The target is a PadR family transcriptional regulator from Halobacteria.

Target sequence: MDDLTGFQRDLLYVIAGADQPSGQTVKAEIESYYRSDINHGRLYPNLDTLVNKGLVDKGQHDRRTNYYEISDDGRRSIDERQQWEQQYV

Starting minibinder sequence: SYVKETFKADEISDGNDASLEVDDLTVYLFEEDGERSFVLVHKKTGKAVERKIEEGETIYVTFQGYQVKVTKDENGNVTVEVADSNDPIFLQ

Backbone model:
Amino acid sequence: MDDLTGFQRDLLYVIAGADQPSGQTVKAEIESYYRSDINHGRLYPNLDTLVNKGLVDKGQHDRRTNYYEISDDGRRSIDERQQWEQQYV
Amino acid sequence: SYVKETFKADEISDGNDASLEVDDLTVYLFEEDGERSFVLVHKKTGKAVERKIEEGETIYVTFQGYQVKVTKDENGNVTVEVADSNDPIFLQ
């Protein structure tokens, strides 16, 4: 978690709370929270970073349409962050 | 090297997205507000470029050592062709 940007952390939380979201679903959820548009050129590289770090798994329905799913490492990273945050909030 | 893939309109519509991965290049395809777009992402640099594509249009992009050709047909289907800089197929 400490090696993620705030945007990457927010993406990780959205994916953890969703049921195998597409990239479009993740985009819509994060835009709802931010109340502003996020372009795809920012979205996709940051999703790729989460996949490359092993925090998110990327899969495909019917070999074509993408979905994302939190990994065990991703879930652990969220739990560790929340435990740390409770010292201050 | 050369890769060609066609995505049907319904695979990249209605909140769906799809991608084609060729070495360090990923091509994302999606639709937003009735407009078809694609995004090229280089996995190692994190660089990205986005383009909109209209029916009957063919777009050529040189990106991070790749040549990419994207064609949208009259039915909304999108064909993506990717070649590295050593393949002259797009130099015509």

The site spans a helical surface of the target, including Q24, K27, H40, Y44 and D48, and strands bearing K58, R64, T65 and N66. All complexes are modeled, and all binding outcomes are predicted from them rather than measured. Each mutant derives from the parent sequence, the best design at that point.

## Mutant 1: Y28M

Binder Y28, in strand 3, rests against target Y44 and hydrogen-bonds to target D48 and K58. The modeled interface after Y28M is far less stable. Methionine still touches target Y44 but makes neither bond, suggesting that the tyrosine hydroxyl matters.

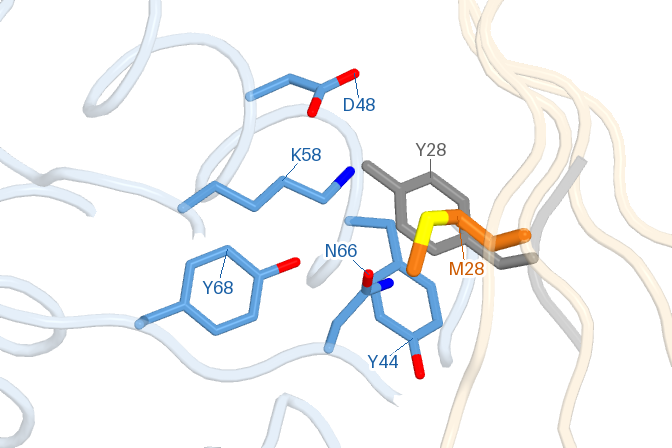
Y28M, with the old side chain gray, the new one orange, and target residues including Y44, D48 and K58 blue. Here and below, any dashes link polar atoms that lie close in one sampled model; the discussion ignores those that don't recur across predictions.

## Mutant 2: E11I

Binder loop residue E11 forms a salt bridge with target R64. Once E11I is introduced, the predicted interaction persists essentially unaltered. Isoleucine only grazes target R63, R64 and T65, and binder T6 loses its backbone bond to target R64. Binder E5 also pairs with that arginine and may compensate.

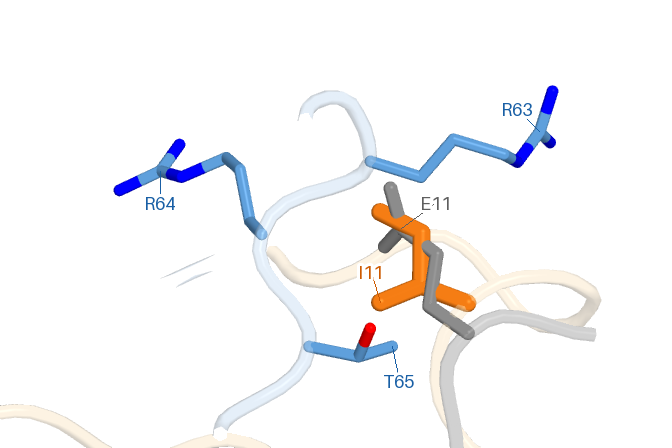
E11I beside target R63, R64 and T65.

## Mutant 3: Y28K+E50I

Binder Y28 bonds to target D48 and K58, while E50, in strand 5, brushes target H40 and G41. With Y28K+E50I, the binder is predicted to bind far more loosely. No reliable pose emerges. Lysine near target K58 may be repelled, but the two changes are not separated.

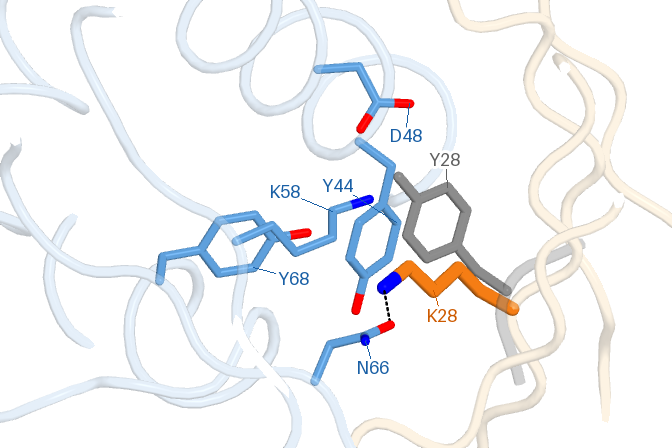
Y28K near target Y44, D48 and K58.

## Mutant 4: F30Y

Binder F30, in strand 3, lies against target Q24, H40 and Y44. Introducing F30Y raises the predicted affinity, and the change is carried forward. Tyrosine gives up the contact with target Y44, keeps the other two and hydrogen-bonds to target H40. Its hydroxyl probably suits this polar patch.

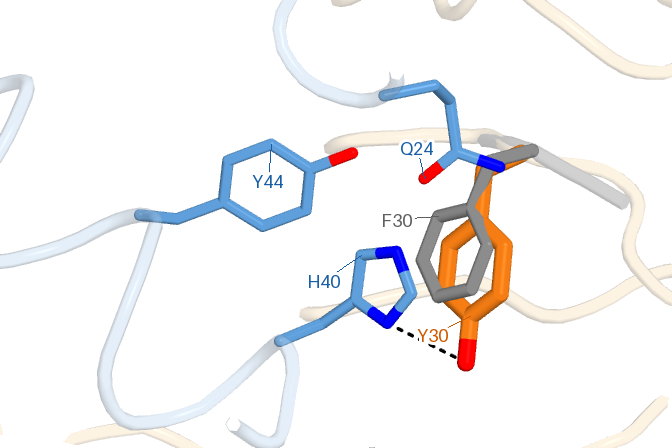
F30Y among target Q24, H40 and Y44.

## Mutant 5: D17N+Y30R

Binder loop residue D17 hydrogen-bonds to target Y44 and the target backbone at G23 and N66, while binder Y30 bonds to target H40. The prediction for D17N+Y30R is a large loss in affinity. The binder cannot be placed with confidence. Losing the carboxylate, replacing the ring with a positive side chain, or both could be responsible.

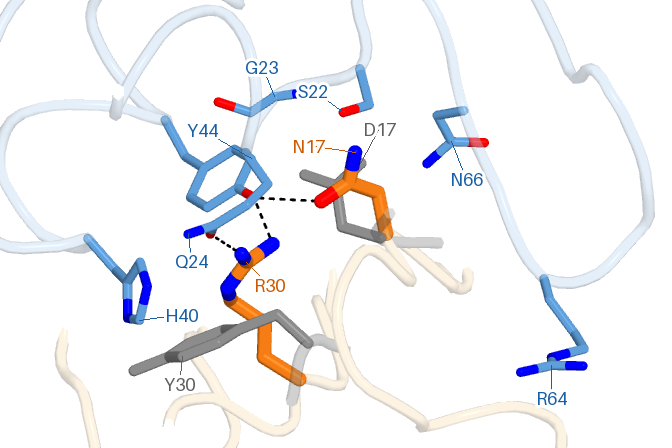
D17N+Y30R near target G23, Q24, H40, Y44 and N66.

## Mutant 6: E31Q

Binder E31, in strand 3, bonds to target Q24 through its backbone. Once E31Q is made, the computed interaction is about as strong as in the parent sequence. Glutamine retains the bond, presumably because the side chain takes no part in it.

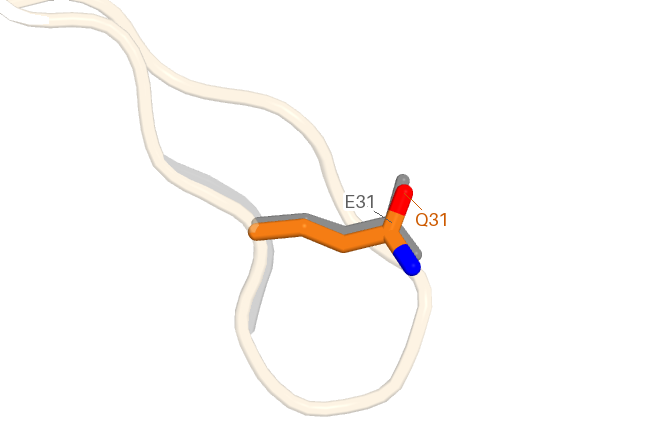
E31Q, with no target residue close enough to be drawn.

## Mutant 7: T26N

Binder T26, in strand 3, scarcely reaches target D48 and K58. The modeled interface after T26N is more stable, and the change joins the parent sequence. Asparagine hydrogen-bonds to target D48, probably because its amide reaches farther. Binder S19 and K43 gain backbone bonds to target Q60 and N52, respectively, and binder V41 meets target Y44, although binder E21 loses a salt bridge to target K58.

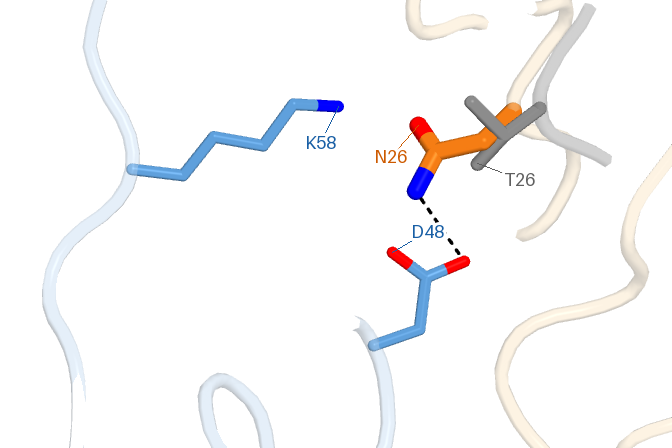
T26N beside target D48 and K58.

## Mutant 8: G15D+E31Q

Binder G15, in a loop, and E31 make backbone bonds to target S22 and Q24, respectively. Once G15D+E31Q is introduced, the predicted interaction strengthens, and both changes are kept. Both bonds persist, and binder D14 gains a backbone bond to target Q24. Because E31Q alone is neutral in an earlier parent sequence, G15D is the likelier contributor, perhaps by restricting the loop's flexibility.

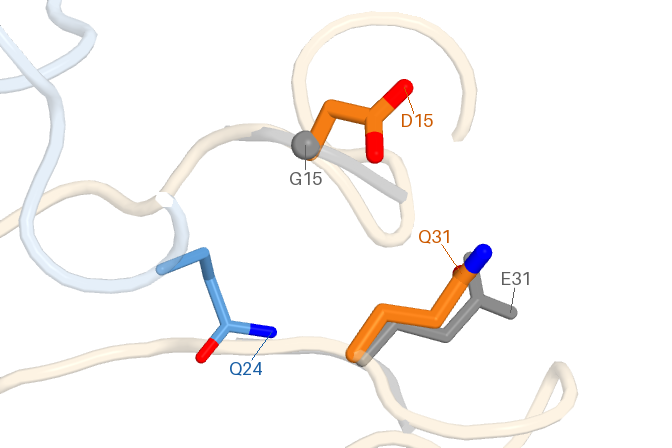
G15D+E31Q with target Q24.

## Mutant 9: T6E+N16D

Binder T6, in strand 1, makes a backbone bond to target R64, and binder loop residue N16 touches target T65. With T6E+N16D, the binder is expected to bind much like the parent sequence. Glutamate makes no lasting contact, whereas aspartate still touches target T65. The lost bond appears dispensable.

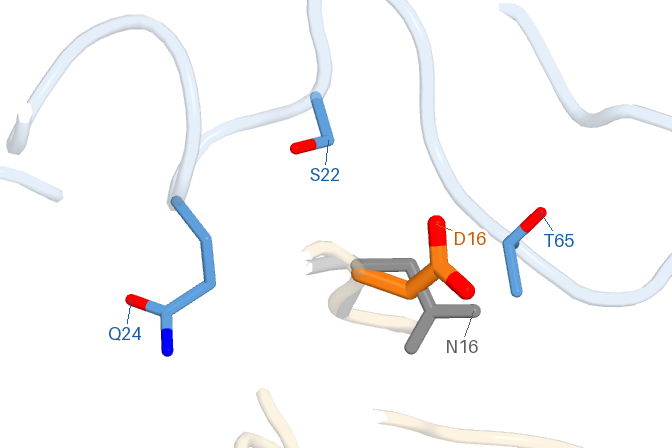
N16D near target S22, Q24 and T65.

## Mutant 10: T6Q+I12T

Binder T6 bonds to target R64, while binder loop residue I12 skims target T65. Introducing T6Q+I12T keeps the predicted affinity about level. Glutamine preserves the backbone bond, threonine has no persistent contact, and binder Y28 settles against target K58. Neither original side chain seems to contribute much.

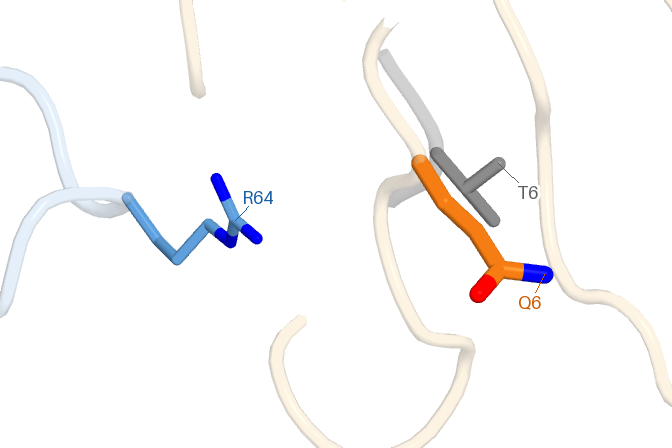
T6Q beside target R64.

## Mutant 11: Y28L

Binder Y28 now rests on target Y44 and D48 and bonds to target D48 and K58. The prediction for Y28L is a loss in affinity. Leucine retains only the contact with target Y44. Binder D17 gains a bond to the target Q24 backbone and binder E21 regains its salt bridge, but these apparently cannot replace the ring and hydroxyl.

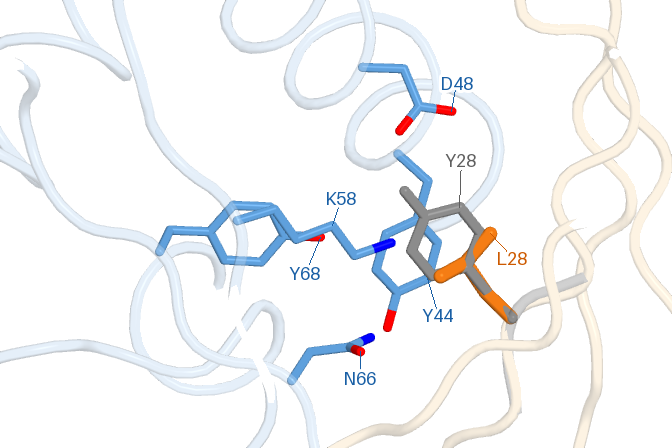
Y28L near target Y44, D48 and K58.

## Mutant 12: V41A

Binder V41, in strand 4, sits against target Y44 and P45. Once V41A is made, the modeled interaction is essentially preserved. Alanine only brushes target P45 and D48, but binder V39 and A48 gain contacts with target H40 and P45, respectively, which may offset the loss.

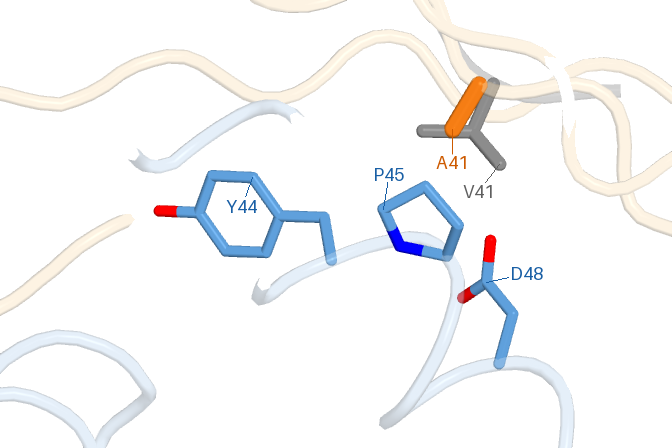
V41A beside target Y44, P45 and D48.

## Mutant 13: E50V

Binder E50 lightly touches target H40 and G41. The modeled interface after E50V is about as stable as before. Valine merely grazes target G41, and binder A48 meets target P45. The position is probably too peripheral to matter much.

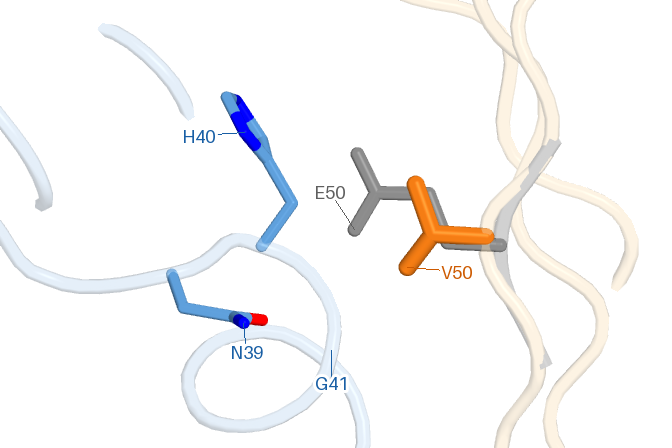
E50V near target N39, H40 and G41.

## Mutant 14: E5D

Binder E5, in strand 1, forms a salt bridge with target R64. Once E5D is introduced, the computed interaction is largely unaltered. The shorter aspartate maintains the bridge, plausibly because the flexible arginine accommodates it.

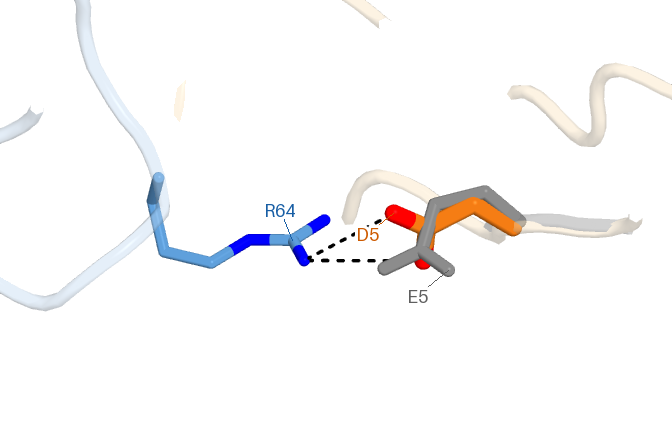
E5D beside target R64.

## Mutant 15: E32R

Binder E32, in strand 3, forms a salt bridge with target K27. With E32R, the binder is predicted to bind much more loosely. Arginine pairs with target D37 instead. Binder D15 and D17 lose their bonds to target S22 and G23 as their loop forms others to target Q24, H40 and T65. Reversing the charge beside the lysine likely shifts the binder into a poorer fit.

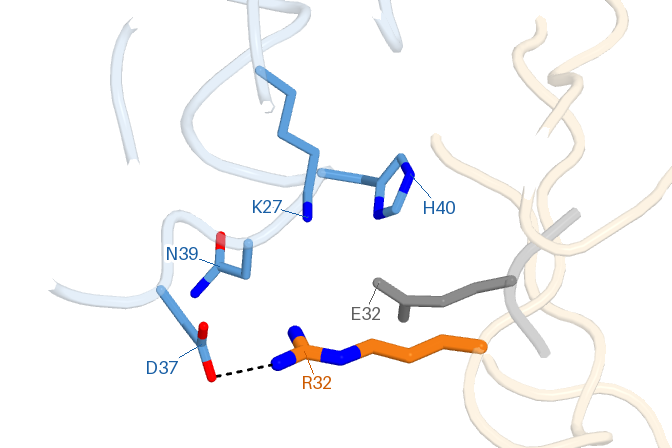
E32R near target K27, D37, N39 and H40.

## Mutant 16: A18L

Binder A18, in strand 2, makes marginal contact with target R64, T65 and N66. Introducing A18L leaves the predicted affinity about the same. Leucine presses against target R64 and T65, and binder D17 and S19 gain bonds to target N66 and Q60, respectively. Binder S19 loses its bond to target N66, however, and binder Y28 its bond to target K58, so the effects may cancel.

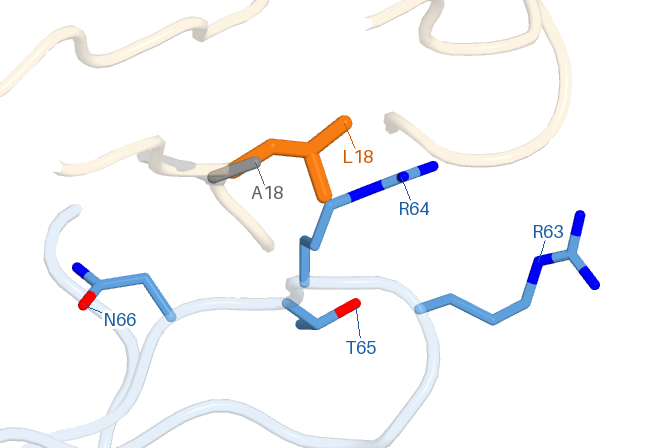
A18L beside target R63, R64, T65 and N66.

## Final design

The best design carries G15D+T26N+F30Y+E31Q. It is predicted to bind far better than the starting minibinder, with a confidently modeled interface.

Final sequence: SYVKETFKADEISDDNDASLEVDDLNVYLYQEDGERSFVLVHKKTGKAVERKIEEGETIYVTFQGYQVKVTKDENGNVTVEVADSNDPIFLQ

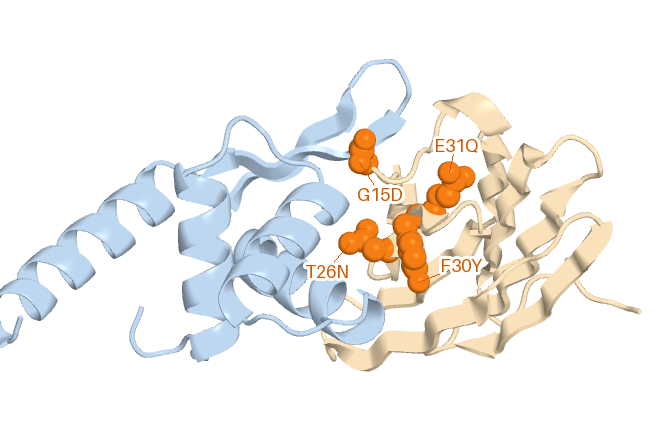
The final complex, with the target pale blue, the binder pale orange and side chains that differ from the start as orange spheres.

The predictions favor a binder whose strand 3 combines aromatic packing with polar partners for the target. This means asparagine at 26 for target D48, tyrosine at 28 for target Y44, D48 and K58, tyrosine at 30 for target H40, and glutamate at 32 for target K27. In the binder loop, aspartate at 15 probably helps, and D17 appears to be an anchor, although neither is tested alone.

Binder positions 5, 6, 11, 12, 16, 18 and 41 tolerate the changes tried without improving, as does valine at 50. The predictions disfavor methionine or leucine at 28, arginine at 32, and the pairs Y28K+E50I and D17N+Y30R. New contacts appear to bring little when they displace the polar partners of binder Y28 or E32.